# A nanobody against Glycomyces chlorite dismutase

The nanobody covers a mixed surface of chlorite dismutase from Glycomyces, where a helical stretch, strand residues and short loops come together. The site offers acidic, basic and nonpolar side chains, along with backbone groups that can form hydrogen bonds.

Target sequence: MSATYLLTTELPVQADRADEAVDAWSELLAAAADKDRALYRCLEANTLLELRALTGLDEIAAADADFEPQWNTVGPYAAGDFRRQALRFVEAPKEPGTALPVTPYVQLRYVEVKPQAYEAYRAWREATVFDVVRDAEEVESFSTYHTVVSTQPGVLFLSGFSCAPEQYQRPFSSDRFTEMVQQAGDRYFAGGPGGLQTRCYERVDA

Starting nanobody: QVQLQESGGGLVQPGGSLRLSCAASGTTISDNFMGWYRQAPGKERELVASILGNGRTYYAESVEGRFTISRDNVKNTLYLQMNSLKPEDTAMYYCRDNPYDSWGQGTQVTVSS

A model of the two together, with the target as the first chain:
């Protein structure tokens, strides 16, 4: 069952220091007592991502204790600043069976939908995008979230997969899906058809 | 806005070679998950080759050993070197930038005697 809340932490890292950043972050995670945290390397940028499952927003107070150690220990390898969001679970066309995906890869896709269009967008995506998701064997889990606290686009899709990243793109590269993205952009996205951002990540071993 | 412009297509005889280019603007492609796709008339668009941010590559079975994907980070350009071309390689070829789900307009490759 998907996490009720998701805390994401992203850090751009220096291109030649990514392994050191991963090692440092992994050591912090190994030392922590809490569960339901996972570290990832981005496949499209020199960025690290931590996903942390929360059962309630009050758990952010406990997570705050981790921020200074991250700053001091991983920060030396950074190329930018830590970026964090807190998001609430909305729905899952494919439930992961765990709070976070356990697959070797995840994909995060962000879109911005204006508040007045969101209900119509949800109905539209249920009948279109989610049908593609349900039919695609490549997609092992697919959960949707909406921001509670963030300066990033408010809609997040979190999917898990085990096939090679290039194979994962197959169900989303068809003419049909391309038309769906165009339609969503024309009707619902604040940035139009180009108002989305997608990133793939590889899980750092646990 | 990300913009992708393909070039380098044309008419070639079987066994010939072409190099396709995809010039990108509005983004730096050096770390991007990028791909070349193709579409023959009446068929679905299919992945031909891709390159990940870390430089790992993938090739469709039908082109492996004949095609090579690469990029030039200085020119911000993605390439597809196509050797030993066959009539079944005839298609419109598209460049894709996965992070922004952006596509170029395509360049036609025609392989016939």
């Amino acid at each position: 069952m998907s996490a009720t809340y998701l805390l994401t932490t992203e850090l751009p890292v220096q291109a030649d220091r990514a392994d050191e950043a991963v090692d440092a972050w992994s050591e912090l995670l190994a030392a922590a007592a809490d569960k339901d945290r996972a570290l990832y390397r981005c496949l499209e940028a020199n960025t690290l991502l931590e996903l942390r499952a929360l059962t309630g927003l009050d758990e952010i107070a406990a997570a705050d204790a981790d921020f200074e150690p991250q700053w001091n220990t991983v920060g030396p390898y950074a190329a930018g600043d830590f970026r964090r969001q807190a998001l609430r679970f909305v729905e899952a066309p494919k439930e992961p069976g765990t709070a976070l995906p356990v697959t070797p890869y995840v994909q995060l896709r962000y879109v911005e939908v204006k508040p007045q269009a969101y209900e119509a967008y949800r109905a539209w995506r249920e009948a279109t995008v989610f049908d593609v998701v349900r039919d695609a064997e490549e997609v092992e889990s697919f959960s949707t979230y909406h921001t509670v606290v963030s300066t990033q686009p408010g809609v997040l899709f979190l999917s898990g997969f085990s096939c090679a990243p290039e194979q994962y793109q197959r169900p989303f590269s068809s003419d049909r899906f391309t038309e769906m993205v165009q339609q969503a952009g024309d009707r619902y996205f604040a940035g139009g058809p180009g108002g989305l951002q997608t990133r793939c990540y590889e899980r750092v071993d646990a | 806005q990300v913009q992708l412009q393909e070039s380098g297509g044309g008419l070639v005889q079987p066994g010939g070679s072409l190099r396709l280019s995809c010039a990108a603007s509005g983004t730096t492609i050096s770390d991007n998950f990028m791909g070349w796709y193709r579409q023959a008339p009446g068929k679905e668009r299919e992945l031909v080759a891709s390159i990940l941010g870390n430089g790992r590559t993938y090739y469709a079975e039908s082109v492996e050993g004949r095609f090579t994907i690469s990029r030039d980070n200085v020119k911000n350009t993605l390439y597809l070197q196509m050797n030993s071309l066959k009539p079944e390689d005839t298609a419109m070829y598209y460049c894709r930038d996965n992070p922004y789900d952006s596509w170029g307009q395509g360049t036609q490759v025609t392989v016939s005697s």

On the target, the helical part comprises P165, E166, Q169, D175, F177, T178 and V181. The strands supply R109 and L196 to C200, and the loops supply L43, E44, A45, F172 and S173. Residues are numbered sequentially along each chain, without an antibody numbering scheme.

Every structure here is computed, and each mutation's effect is inferred from the predicted interface rather than measured. Each design is made from and compared with the template, the best design so far. The first template is the starting nanobody, which cannot be placed on the target with confidence.

## The binding face across CDR1, CDR2 and CDR3

Design 1 makes Y58E in the binder's CDR2 and ranks lower than the template. An aromatic ring gives way to a negative charge, but neither version has a reliable position on the target, so contacts cannot explain the result.

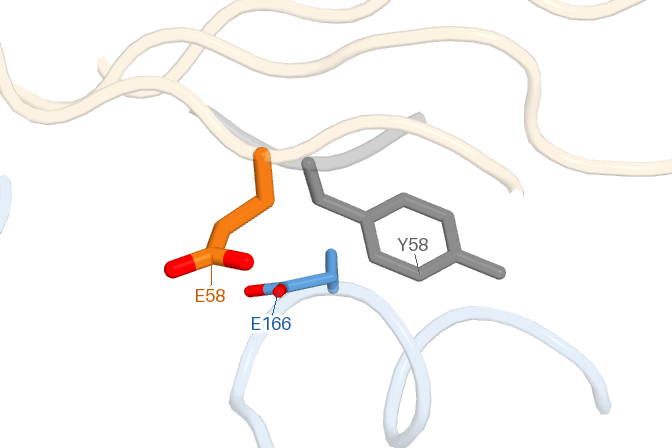
Y58E near target E166, with the old side chain in gray, the new one in orange and target residues in blue. Each close-up shows one of several predicted models, with close polar atoms joined by dashes; some don't hold up in repeat predictions, and the text doesn't count them.

Design 2 combines F33M+R96N, and predicted binding is reduced. CDR1 trades a ring for a flexible chain while CDR3 loses a positive charge. The docking stays uncertain, and the two effects cannot be separated.

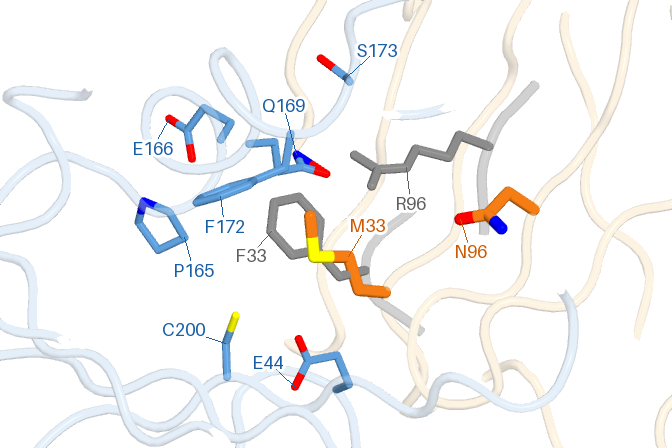
F33M+R96N with target residues including E44, P165, Q169 and F172.

With S50R in CDR2, design 3, the modelled interface deteriorates. A long, charged side chain may be hard to fit where a serine was, though there is no trustworthy geometry to confirm this.

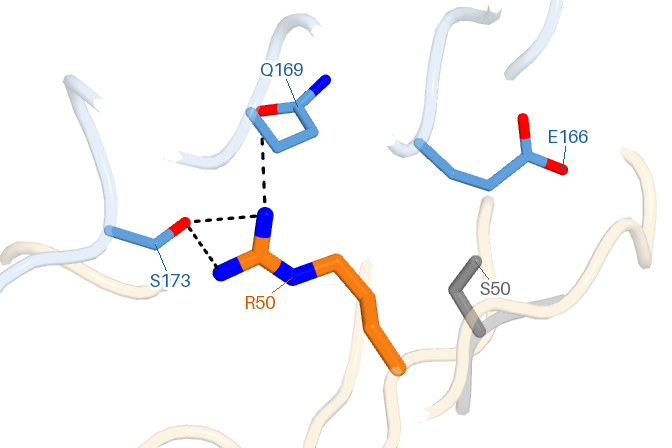
S50R near target E166, Q169 and S173.

Design 4, N32Y+N98D, ranks below the template. It adds a ring to CDR1 and an acid to CDR3, and the nanobody still finds no definite placement.

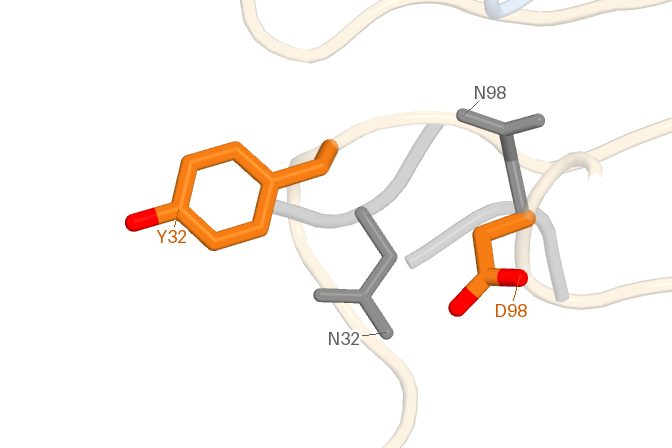
N32Y+N98D, with the old binder laid onto the new pose and no target residue near enough to draw.

Design 5 tries F33H alone, and predicted affinity decreases. Histidine keeps a flat ring but is smaller and more polar. The loss belongs to this mutation, although its structural cause is unresolved.

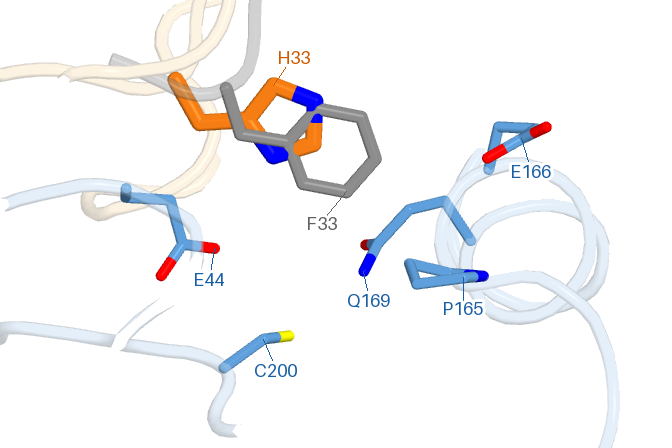
F33H among target E44, P165, E166, Q169 and C200.

F33W+D101G, design 6, reduces predicted binding. The CDR1 ring grows, while CDR3 loses a carboxylate and gains backbone freedom. With the complex still ill defined, either change could be responsible.

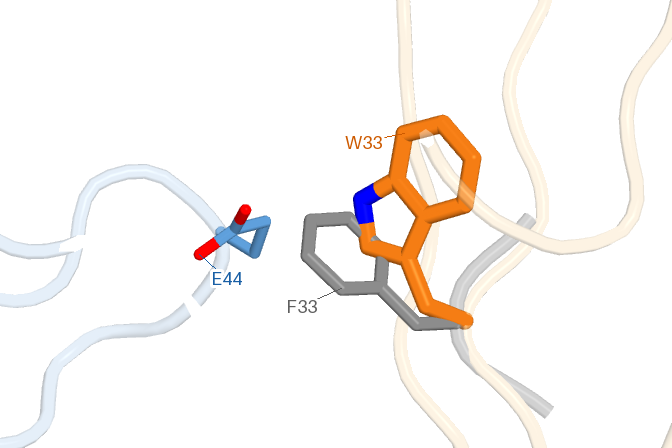
F33W beside target E44, with the old binder laid onto the new pose.

Design 7 carries F33S+Y58S and ranks lower. Replacing both aromatics with serine removes surface that could be buried against a partner, a plausible cost that the uncertain model cannot verify.

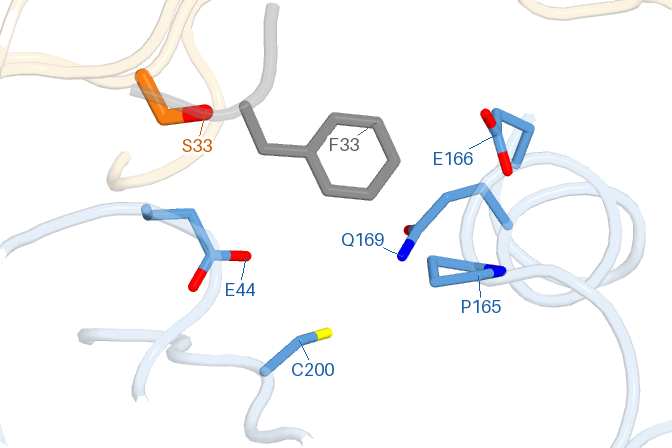
F33S with target E44, P165, E166, Q169 and C200.

For design 8, Y58L+P99L, the modelled interface worsens. Leucine replaces an aromatic in CDR2 and a backbone-restraining proline in CDR3. No dependable contacts are available to show which matters.

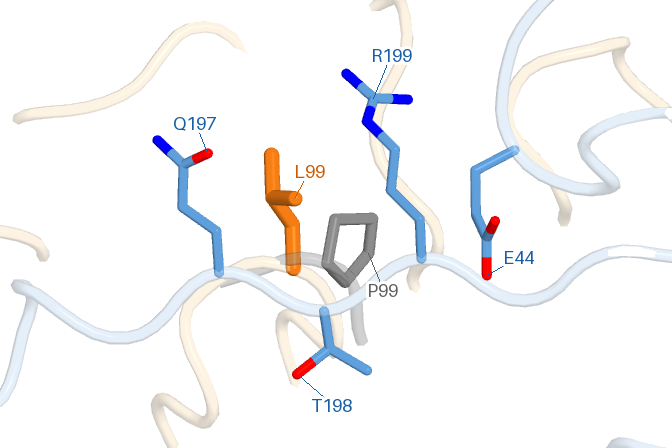
P99L near target E44, Q197, T198 and R199.

Design 9 introduces N98D+D101N, and predicted affinity falls. The pair moves a negative charge along CDR3 without altering the net charge, and the binding mode remains undetermined.

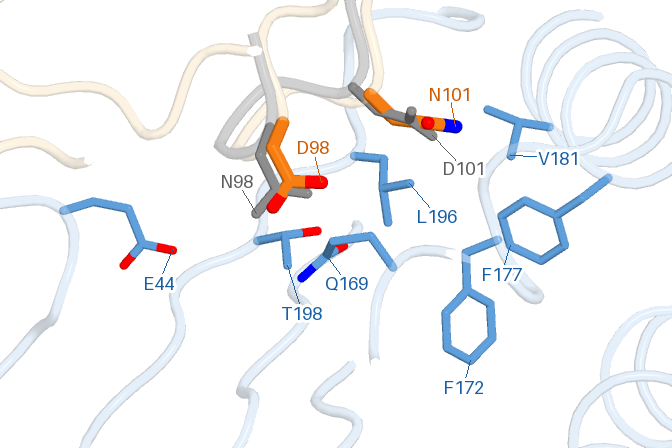
N98D+D101N with target residues including Q169, F172, V181 and L196.

Design 10, F33Y+Y58W, ranks lower too. Both positions stay aromatic, one gaining a hydroxyl and the other a larger ring system, but the added bulk does not settle the nanobody on the target.

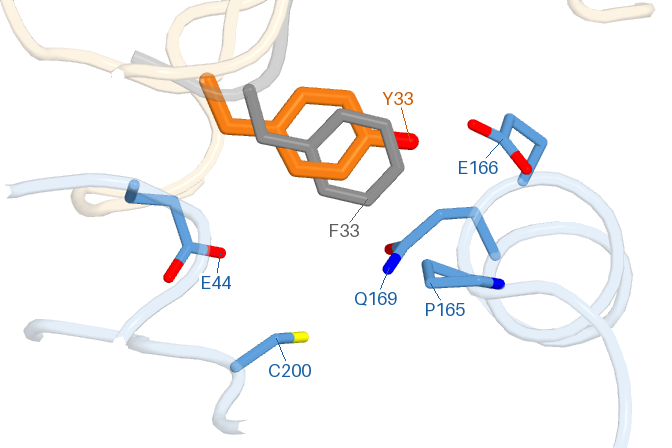
F33Y among target E44, P165, E166, Q169 and C200.

In design 11, R96V, predicted binding is reduced. A short, branched hydrophobe replaces the arginine at the base of CDR3, again without an interpretable interface. The starting nanobody remains the template.

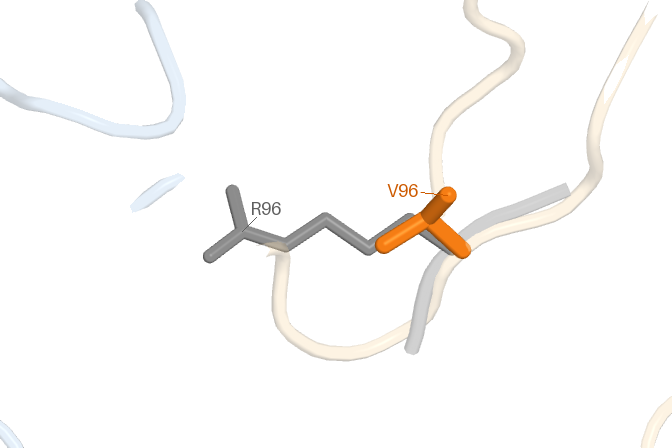
R96V, with the old binder laid onto the new pose and no target residue within drawing range.

## CDR2 and CDR3 at the target's L43 loop and T198 strand

Design 12 makes L52F in CDR2, and the modelled interface improves. The nanobody now has a credible placement, with F52 resting against target L43 and P165. Both are nonpolar, and a phenyl ring probably reaches and covers them better than leucine can. The contacts of L52 are unknown, so that comparison is an inference. This design becomes the template.

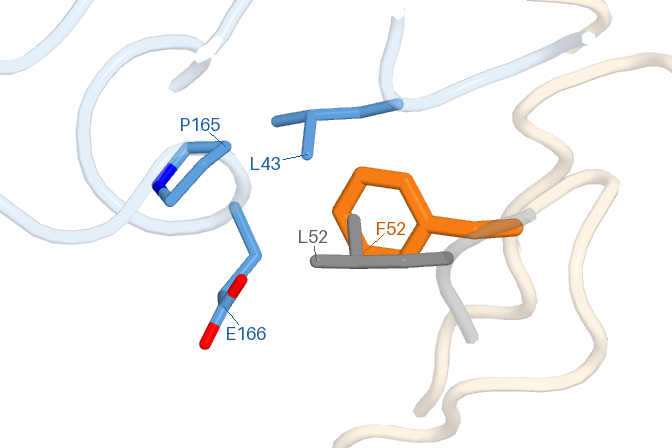
L52F beside target L43, P165 and E166.

With P99N in CDR3, design 13, predicted affinity increases. P99 already forms a main-chain hydrogen bond with the backbone of target T198. N99 retains this pairing, and in addition its backbone bonds to the T198 side chain while its own side chain bonds to the T198 backbone. Proline has neither a backbone NH nor a polar side chain, so asparagine is plausibly a better partner for a strand.

Elsewhere in CDR3, R96 comes into contact with target S173, and N98 with target Q169, suggesting that the loop seats more closely. P99N is carried forward.

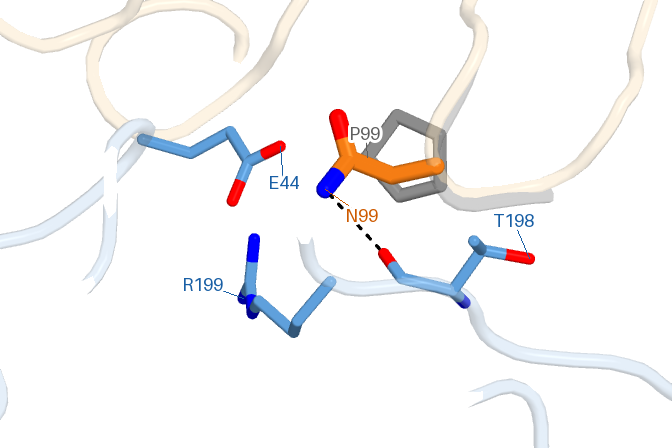
P99N near target E44, T198 and R199.

Design 14 puts G53R into CDR2 and ranks far lower. In the template, G53 only grazes target L43 and E44, yet with arginine there the nanobody loses its reliable placement altogether. A positive charge near E44 might look attractive, but glycine probably allows a close approach or a backbone turn that arginine cannot. The template stays at design 13.

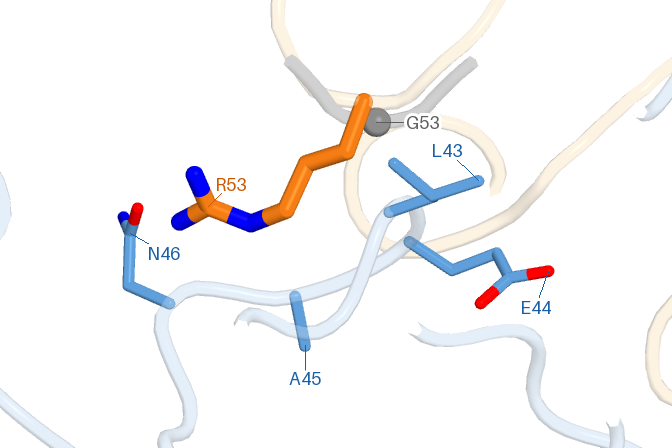
G53R beside target L43, E44, A45 and N46.

## The target's P165 helix and the neighbouring strand

Design 15 pairs F33W+N98I, and predicted binding is improved. W33 lies against the same target residues as F33 did, namely E44, P165, E166 and Q169, and I98 keeps the contact that N98 had with target Q169. The larger indole may fill its space more fully, and isoleucine may suit the nonpolar stem of the glutamine.

The surroundings also adjust. Binder F52 shifts from target P165 to E44, G53 gains a hydrogen bond between its backbone and that of E44, and Y100 gains a hydrogen bond to target Q197. Binder R96 no longer leans on S173. Neither mutation can take the credit alone. F33W also appears in the lower-ranked design 6, with a different partner and template, which shows how little a paired result says about one member. Both mutations enter the template.

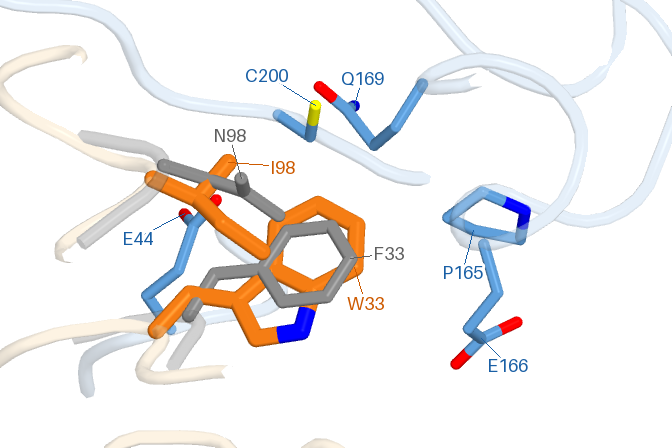
F33W+N98I with target E44, P165, E166, Q169 and C200.

Design 16, N99H+Y100L, ranks higher. H99 preserves the hydrogen bonds that N99 makes to the backbone of target T198 through both main chain and side chain. It also lies against Q197 and R199, the flanking residues whose side chains share a face of the strand. Meanwhile, binder position 100 gives up its hydrogen bond and packing with Q197, and L100 only brushes L196 and Q197.

Histidine's combination of polar atoms and a flat surface may outweigh the loss of the tyrosine contacts, but no design separates the two mutations. The pair is kept in the template.

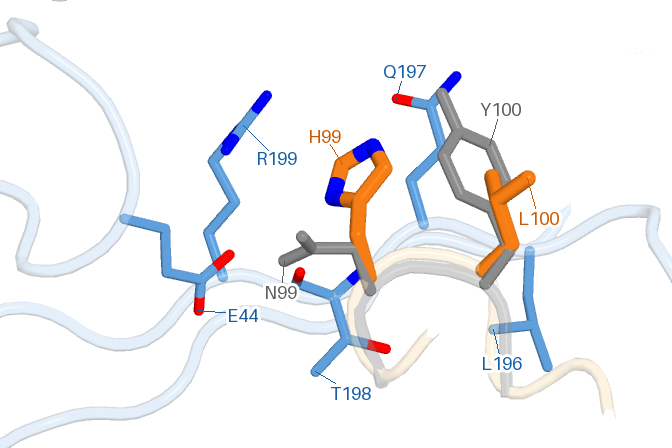
N99H+Y100L near target E44 and the strand from L196 to R199.

Design 17 applies N32R+Y58F, and the modelled interface deteriorates. Binder N32 makes glancing contact with target R199, whereas R32 holds no lasting contact, and the neighbouring D31 loses its backbone hydrogen bond to R199. Repulsion between the arginines could be disturbing this part of CDR1. F58 rests on target E166 as Y58 does, though the missing hydroxyl may also carry a cost. A new contact between binder W33 and target C200 does not compensate, and neither mutation is kept.

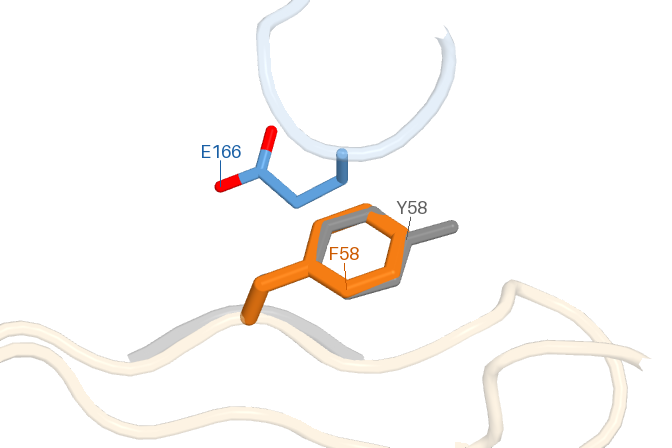
Y58F beside target E166.

## The whole interface

The best design is design 16, which ranks far above the starting nanobody and has a confidently predicted interface. Relative to the start, it carries F33W+L52F+N98I+P99H+Y100L.

Final nanobody: QVQLQESGGGLVQPGGSLRLSCAASGTTISDNWMGWYRQAPGKERELVASIFGNGRTYYAESVEGRFTISRDNVKNTLYLQMNSLKPEDTAMYYCRDIHLDSWGQGTQVTVSS

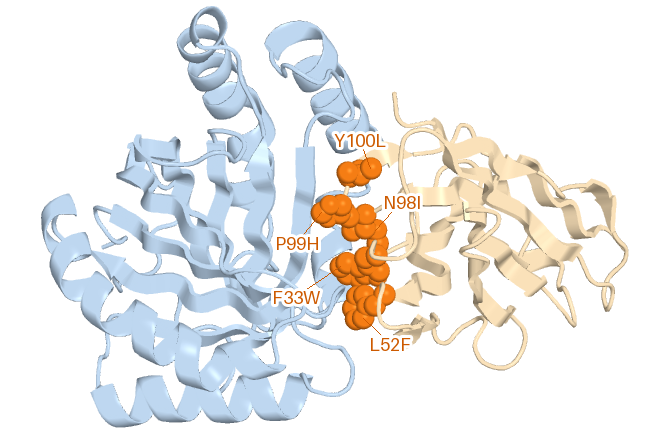
The final complex, with the target in pale blue, the binder in pale orange and the side chains that differ from the start as orange spheres.

At the target's L43 loop and P165 helix, the predictions favor aromatic side chains. Phenylalanine at binder position 52, supported by a single mutation, covers L43 and E44. Beside it, G53 and N54 hydrogen-bond to the backbone of that loop. W33 spans loop and helix while I98 meets Q169, and these two are supported only as a pair. Binder Y58 and framework L47 lie against E166.

Along the target strand, the predictions favor a residue at binder position 99 that can hydrogen-bond to T198 through both backbone and side chain. Asparagine does this, and histidine, tested together with L100, adds packing on Q197 and R199. The backbone of binder D31 also holds R199.

Unchanged residues complete the modelled interface. Binder D101 forms a salt bridge with target R109 and touches V181 and L196. Binder R96 bonds to the backbone of F172 despite lying near the like charge of R109. In the framework, R45 and Q39 engage target D175 through a salt bridge and a hydrogen bond, Y37 covers S173, and W103 covers S173 and T178.

The clearest thing to avoid is arginine in place of G53. The predictions also disfavor N32R+Y58F. Weaker warnings, drawn from designs with no reliable placement and often from paired mutations, apply to arginine at 50, smaller or more polar residues at 33, and replacements of Y58, R96 or D101. Overall, they favor a binder that lays aromatic rings over the loop and helix, keeps glycine where the backbones meet, and offers hydrogen bonds to the strand.